# Minibinder design against a bacterial clan AA aspartic protease

The target is a clan AA aspartic protease from Bacteria.

Target sequence: MTGTEKYTFQYRQQNRRAVTIGEIRASVTLENSGDREDVHRGDRVEADVRRTTVEGVVDTGAVSLAIPDEIATELGLRYEGTRTVVYADERREERPVTKVTIEIGNLATWTEAIVGPAGSQVPIGQVVLAMLDLVADCRNRTLTPRHPEGPVLAIR

Starting binder sequence: MLDAYELYEIIAEYLAEHDNDELRRQLAFVMPFMYSKDPDEREYARKMMRVLIEVYGIPEAFLLR

Computed backbone of the complex, before any changes:
């Protein structure tokens, strides 16, 4: 493995078998972080916060979160730079990055996300898992808190 | 317990020796939170710096410097 490829986000091929041990899928809520901040300042009503719930797939081989273009557009996210991504067919592309709030269960954090092409998956990478202190259990196909009380930090 | 500035310096020293564009971008994303007047945002920065050290496997030697 070369150092350059080690630092490049890579979309994984889908696993077609998920009987006993397989992909961990989780419901995640993605939210425009600025809209939430506007609510806290009294400049936006709760109903106008742009947010959506989608299915994410745990990918411990990925560092970052990625979200598809249509979700970034729906949430009105602003782009703050680019990163190189590698698709399953080995194509390389520069994709935008953005700030987003991700919620899993009652836990939330701000995070940078790569904006992938329309229809792409939502891989939940190591940064989100570590920030929310979640443990992936492939046998039970679950995400669980490492400590029973959970993190107390993820305040929006 | 190390604060966000101390953790930032550890990551920055690591980057001076090990070029890593993804880590550099993650650090840049976190850095404005270090300067926030909101203590919750500053604590987010501290926790995120620790997460980056863990995720990128930054050696214990950098933590002791």
């Amino acid at each position: 493995m070369t150092g350059t490829e080690k630092y490049t986000f890579q979309y994984r091929q889908q696993n077609r078998r998920a009987v006993t041990i397989g992909e961990i899928r989780a419901s995640v809520t993605l939210e425009n972080s600025g809209d939430r901040e506007d609510v806290h300042r009294g400049d936006r009503v709760e109903a106008d916060v742009r947010r959506t719930t989608v299915e994410g797939v745990v990918d411990t081989g990925a560092v970052s979160l990625a979200i598809p273009d249509e979700i970034a557009t729906e949430l009105g996210l602003r782009y703050e730079g680019t990163r190189t991504v590698v698709y399953a067919d080995e194509r390389r592309e520069e994709r935008p990055v953005t700030k987003v709030t991700i919620e899993i269960g009652n836990l939330a954090t701000w995070t940078e996300a790569i904006v992938g092409p329309a229809g792409s998956q939502v891989p939940i990478g190591q940064v989100v898992l570590a920030m929310l202190d979640l443990v992936a259990d492939c046998r039970n196909r679950t995400l669980t808190p490492r400590h029973p009380e959970g993190p107390v930090l993820a305040i929006r | 317990m190390l604060d966000a500035y101390e953790l930032y310096e550890i990551i920055a020293e690591y980057l001076a020796e090990h070029d890593n564009d993804e880590l550099r971008r993650q650090l840049a994303f976190v850095m404005p939170f270090m300067y926030s007047k909101d203590p919750d945002e500053r604590e987010y920065a501290r926790k995120m710096m620790r997460v980056l050290i863990e995720v990128y496997g930054i050696p214990e030697a950098f933590l002791l410097r």

All structures and effects on binding described here are computed, not measured.

## 1. Binder position 33

Mutating F to R at position 33, in helix 2, is predicted to weaken binding. Both side chains lie against target W110, but arginine brings a positive charge near target K99. Repulsion and the loss of an aromatic partner for W110 probably outweigh a new salt bridge between binder R25 and target E112. The starting design remains the parent.

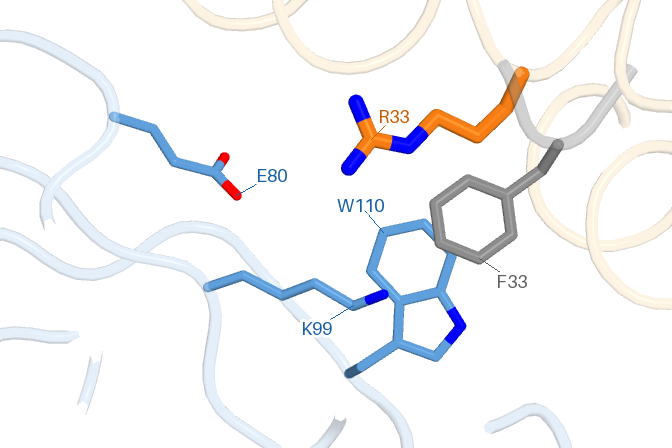
F to R at position 33 beside target K99 and W110, with the old side chain gray, the new one orange and target residues blue. The close-ups each come from a single predicted structure, whose polar contacts are dashed; the text counts only contacts that most of the models share.

## 2. Binder position 25

With R to N at position 25, in helix 2, computed binding goes up. Arginine hydrogen-bonds to the backbone of target T82 but sits close to the similarly charged target R83. Neutral asparagine still touches R83, and relief from repulsion plausibly offsets losing both that hydrogen bond and the salt bridge from binder E22 to R83. This design becomes the parent.

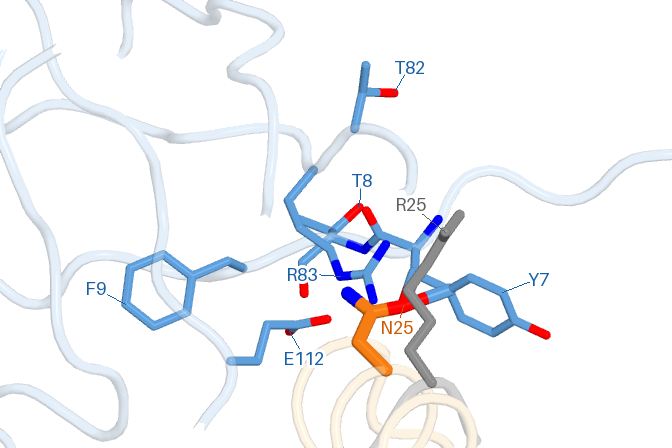
R to N at position 25, with target T82, R83 and E112.

## 3. Binder positions 44 and 48

A design combining Y to L at position 44 and M to Y at position 48, both in helix 3, outperforms the parent in silico. L44 gives up a hydrogen bond to the target W110 backbone, keeps contact with W110 and M131, and reaches I155. Y48 retains methionine's contacts with target V127 and M131, adds W110 and T111, and hydrogen-bonds to T111 and the E112 backbone. Binder F29 and V30 also meet W110.

Tyrosine seems suited to this site, where a ring can cover nonpolar surface while its hydroxyl finds polar partners. Neither mutation is tested alone, however, so the gain belongs to the pair. Both are carried forward.

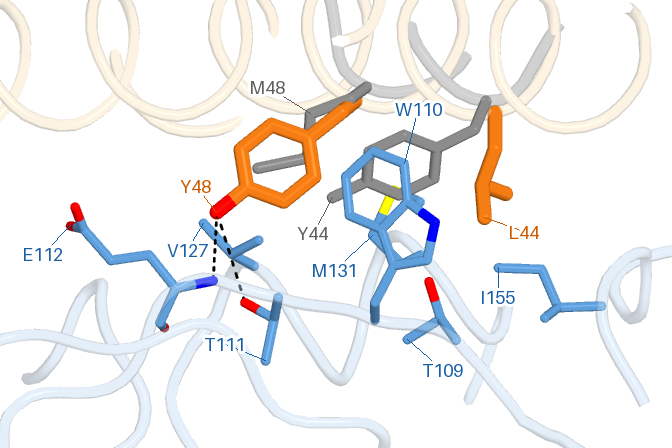
Y to L at position 44 and M to Y at position 48, with target W110, T111, E112, V127, M131 and I155.

## 4. Binder position 29

Computed binding drops sharply with F to M at position 29, in helix 2. Methionine touches the same target residues, K99, W110, T111 and E112, but the binder loses its E41 salt bridge to K99 and its L44 contact with target I155. A flat, rigid ring may fit this strand surface better than a flexible chain. F29 stays.

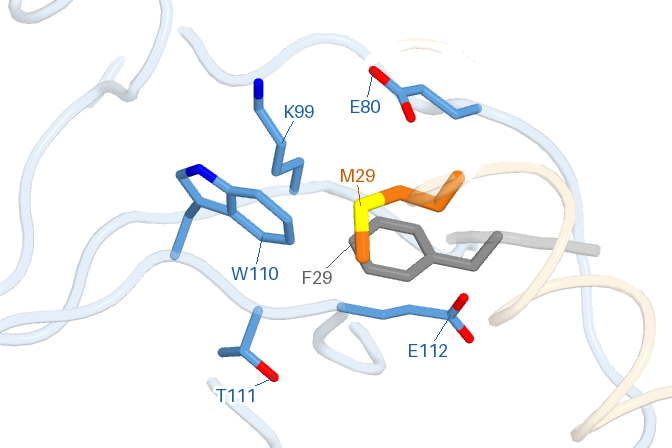
F to M at position 29, with target K99, W110, T111 and E112.

## 5. Binder positions 22 and 33

Together, E to Q at position 22 and F to Y at position 33 leave predicted binding about the same. In helix 2, Q22 keeps contact with target V63, loses the hydrogen bond to S64 and gains contact with E5. Y33 lies against target K99 and W110, just as phenylalanine does. Neither mutation is kept.

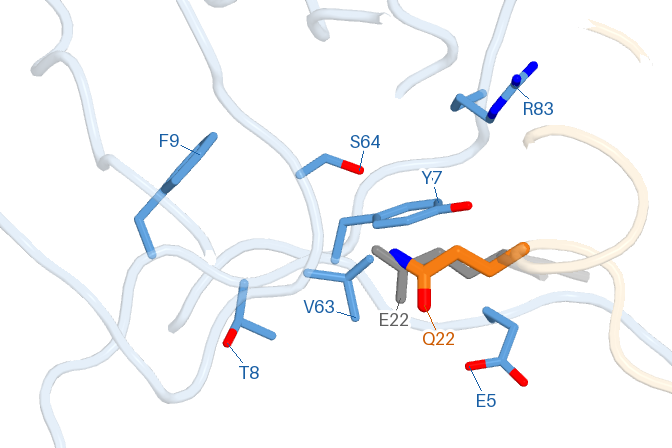
E to Q at position 22, with target E5, V63 and S64.

## 6. Binder position 21

Changing D to E at position 21, in helix 2, has no appreciable effect in silico. Aspartate only grazes target Y7, and glutamate makes no consistent contact, suggesting that this position lies outside the working interface. The parent is unchanged.

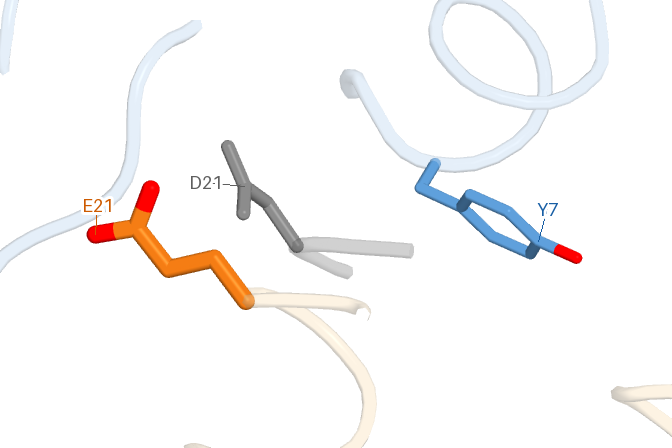
D to E at position 21, with target Y7.

## 7. Binder position 44

With L to K at position 44, computed binding holds steady. Lysine loses target I155 but still touches W110 and M131, presumably through its hydrocarbon stem. Elsewhere, binder E54 gains a salt bridge to target R146, while binder E22 loses its hydrogen bond to target S64. L44 is retained.

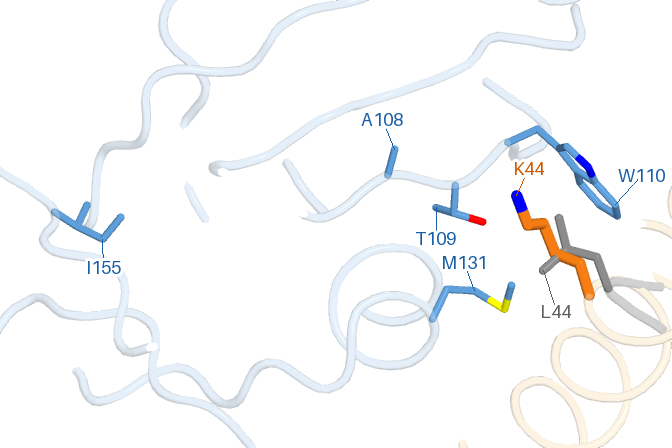
L to K at position 44, with target W110, M131 and I155.

## 8. Binder positions 25 and 55

The design with N to W at position 25 and V to H at position 55 is predicted to bind far more weakly. In the parent, N25 touches target R83, and V55, in helix 3, touches target V63 and Q126. The variant cannot be placed reliably on the target, so its contacts are unknown. Bulk at 25 or polarity at 55 could be responsible, and both mutations are dropped.

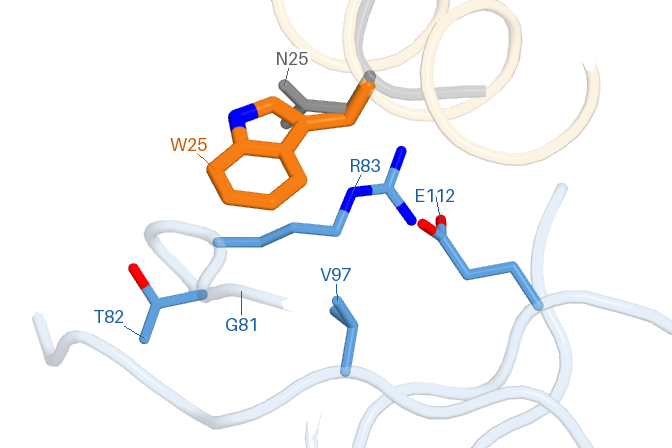
N to W at position 25 near target T82 and R83, with the variant laid onto the parent's pose.

## 9. Binder position 41

Replacing E with I at position 41, in helix 3, is predicted to weaken binding greatly. Although near the negative target E37, glutamate forms a salt bridge with target K99 and rests against W110. Isoleucine cannot pair with K99 and only brushes W110. The ion pair evidently matters more than the nearby repulsion, and E41 stays.

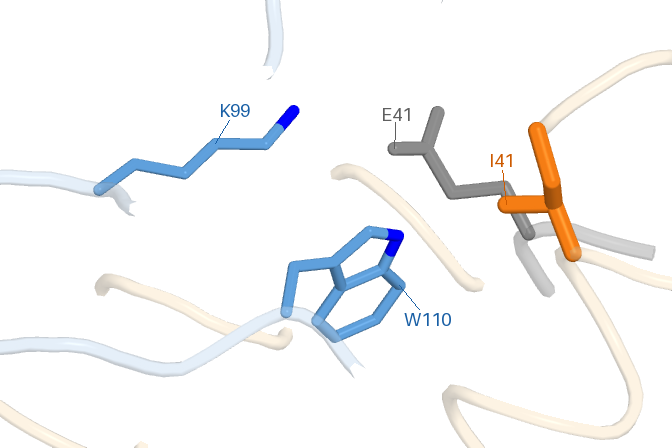
E to I at position 41, with target K99 and W110.

## 10. Binder position 22

For E to I at position 22, predicted binding is essentially unchanged. Isoleucine gives up the hydrogen bond to target S64, keeps V63, and adds contacts with E5, Y7 and R83. Touching more residues brings no clear benefit here, and the mutation is not adopted.

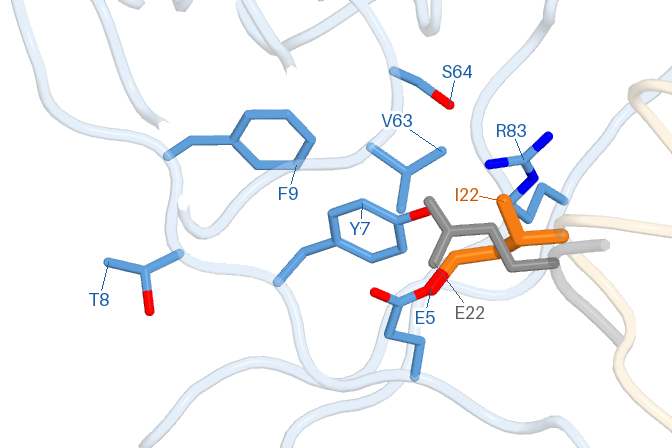
E to I at position 22, with target E5, Y7, V63, S64 and R83.

## 11. Binder positions 2 and 41

Pairing L to F at position 2 with E to I at position 41 sends computed binding steeply down. Position 2, in a loop, has no lasting target contact with either side chain. I41 again lacks the salt bridge to target K99 and only skims W110 and I155. Since it causes a large loss alone, it is the likely cause here. The parent stands.

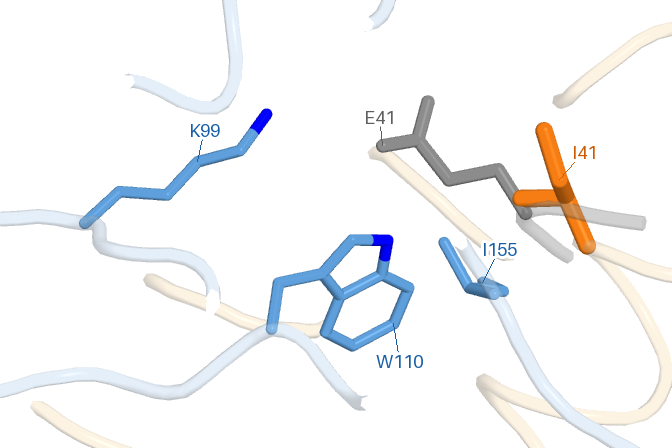
E to I at position 41, with target K99, W110 and I155.

## 12. Binder positions 33 and 41

A design carrying F to L at position 33 and E to A at position 41 underperforms by a wide margin in silico. L33 keeps target W110 but loses K99, while A41 forfeits the K99 salt bridge and hardly reaches W110. The result fits a need for glutamate at 41, although leucine's share cannot be separated. Neither is kept.

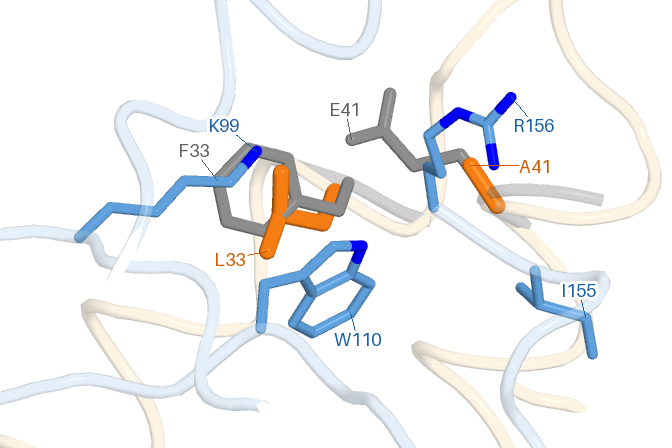
F to L at position 33 and E to A at position 41, with target K99 and W110.

## 13. Binder position 56

Mutating Y to F at position 56, in helix 3, is predicted to strengthen binding. Both rings contact target V63, and removing the hydroxyl may better suit that nonpolar neighbor. Binder N25 gains a backbone hydrogen bond with target R83 and binder Q26 reaches V63, while binder Y48 loses its bond to the target E112 backbone. The benefit may therefore be partly indirect. This design becomes the parent.

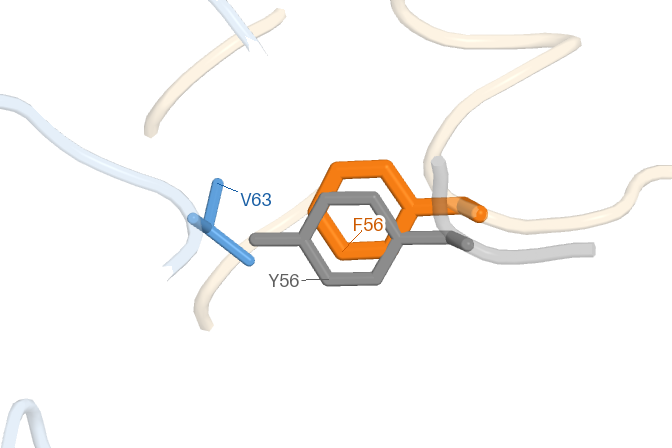
Y to F at position 56, with target V63.

## 14. Binder position 51

Computed binding goes down with V to M at position 51, in helix 3. Valine sits against V127, A130 and M131 on a target helix. Methionine loses V127 and the binder shifts, suggesting that the longer chain does not fit this close approach of helices. V51 stays.

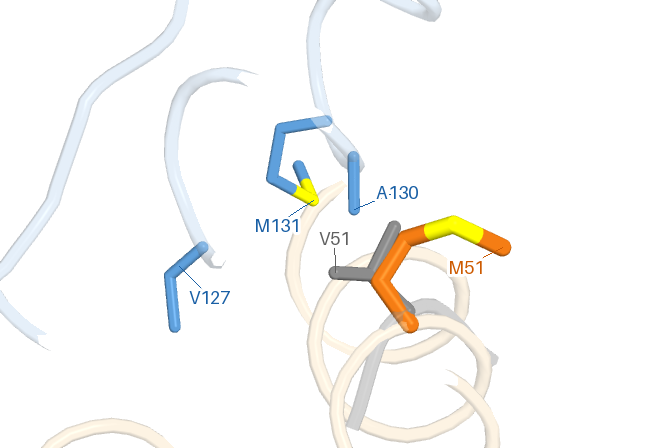
V to M at position 51, with target V127, A130 and M131.

## 15. Binder positions 25 and 51

Combining N to L at position 25 with V to H at position 51 is predicted to weaken binding severely. No dependable bound arrangement emerges to compare with the parent's contacts, N25 with target R83 and V51 with the target helix. A larger, polar histidine could disrupt the nonpolar site at 51, but leucine may also contribute. Both are discarded.

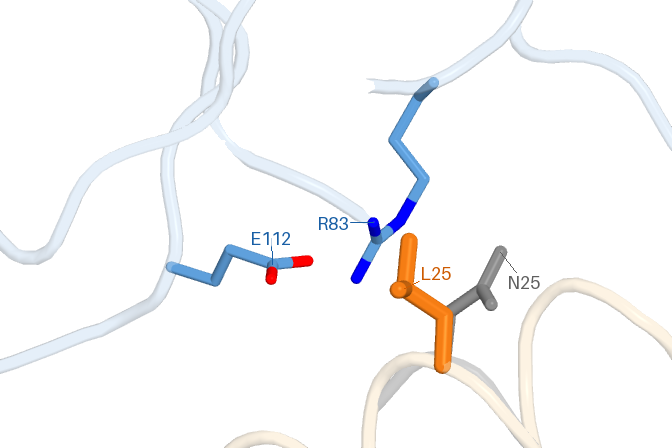
N to L at position 25 near target R83 and E112, with the variant laid onto the parent's pose.

## 16. Binder position 21

The design with D to N at position 21 performs on a par with the parent in silico. Aspartate's glancing contacts with target E5, K6 and Y7 disappear, while binder N20 picks up Y7. Charge appears unimportant at this peripheral position, and D21 remains.

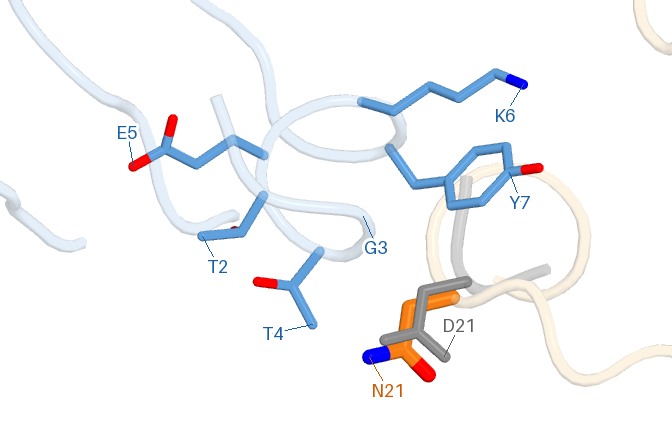
D to N at position 21, with target E5, K6 and Y7.

## 17. Binder position 22

On its own, E to Q at position 22 makes little difference to computed binding. Glutamine keeps target V63 and adds contact with E5 and a hydrogen bond between its backbone and that of target G3. These additions apparently count for little, and the parent is retained.

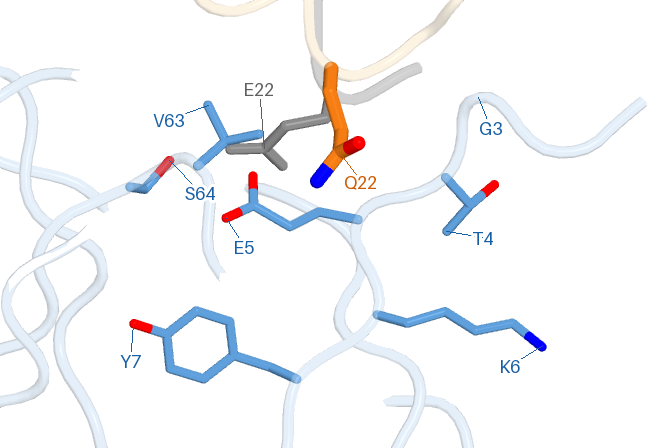
E to Q at position 22, with target G3, E5 and V63.

## 18. Binder position 45

Introducing A to D at position 45, in helix 3, makes computed binding fall markedly. Both residues only graze target W110, but binder F29 and F33 now lose that tryptophan. F29 trades it and T111 for target V97 and T98, and F33 meets target E80. A charge beside this aromatic cluster may displace it. A45 is kept.

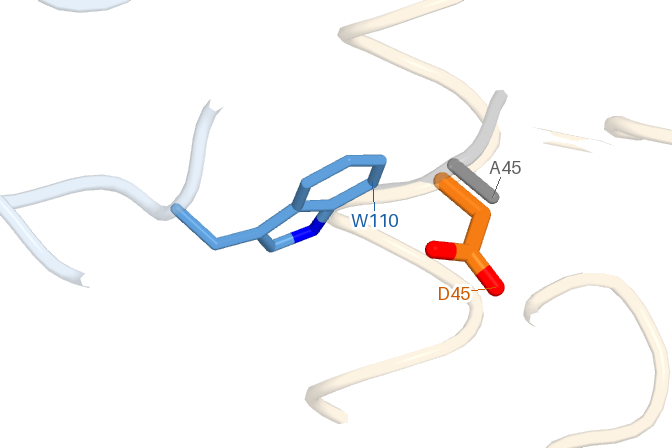
A to D at position 45, with target W110.

## 19. Binder position 33

Alone, F to Y at position 33 leaves predicted binding about level. Tyrosine preserves the contacts with target K99 and W110, so the site seems to accept either ring. F33 is retained.

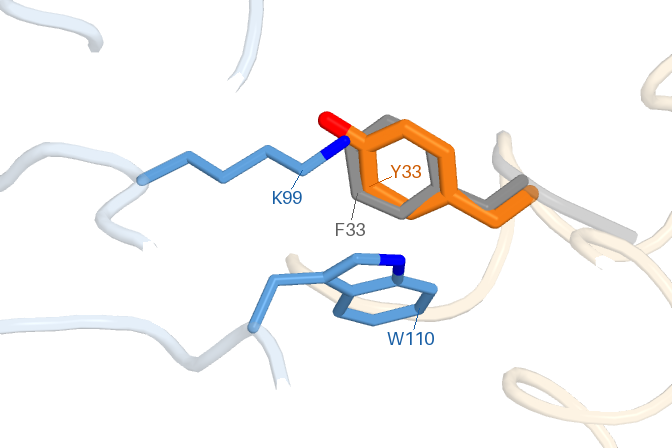
F to Y at position 33, with target K99 and W110.

## The best design and what the target favors

Design 13 is the best overall, carrying R to N at position 25, Y to L at position 44, M to Y at position 48 and Y to F at position 56. It is predicted to bind much more tightly than the starting design, and its interface is modelled with confidence.

Final binder sequence: MLDAYELYEIIAEYLAEHDNDELRNQLAFVMPFMYSKDPDERELARKYMRVLIEVFGIPEAFLLR

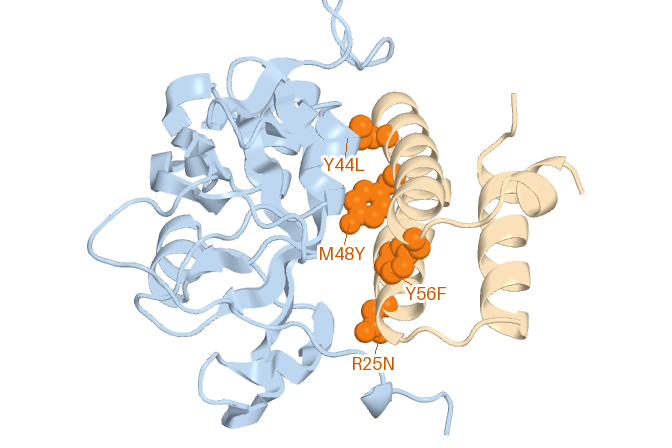
The final complex, with the target pale blue, the binder pale orange and side chains that differ from the start as orange spheres.

The predictions favor an aromatic cluster around target W110, with binder F29, F or Y at 33, and Y48, whose benefit is seen only together with L44. Beside this cluster, they favor glutamate at binder position 41 to pair with target K99, and alanine over aspartate at 45. Compact V51 suits the target helix bearing V127, A130 and M131, and phenylalanine at 56 suits target V63. Near target R83, neutral asparagine at 25 is preferred to arginine. Binder positions 21 and 22 tolerate the substitutions tried, and 44 accepts lysine as well as leucine.

The changes to avoid, according to the predictions, are removing the acid at 41, replacing the ring at 29, placing positive charge near target K99 or R83, charging position 45, and enlarging position 51. Bulky or hydrophobic residues at 25 and histidine at 51 or 55 also warrant caution, although their large predicted losses come only from paired mutations.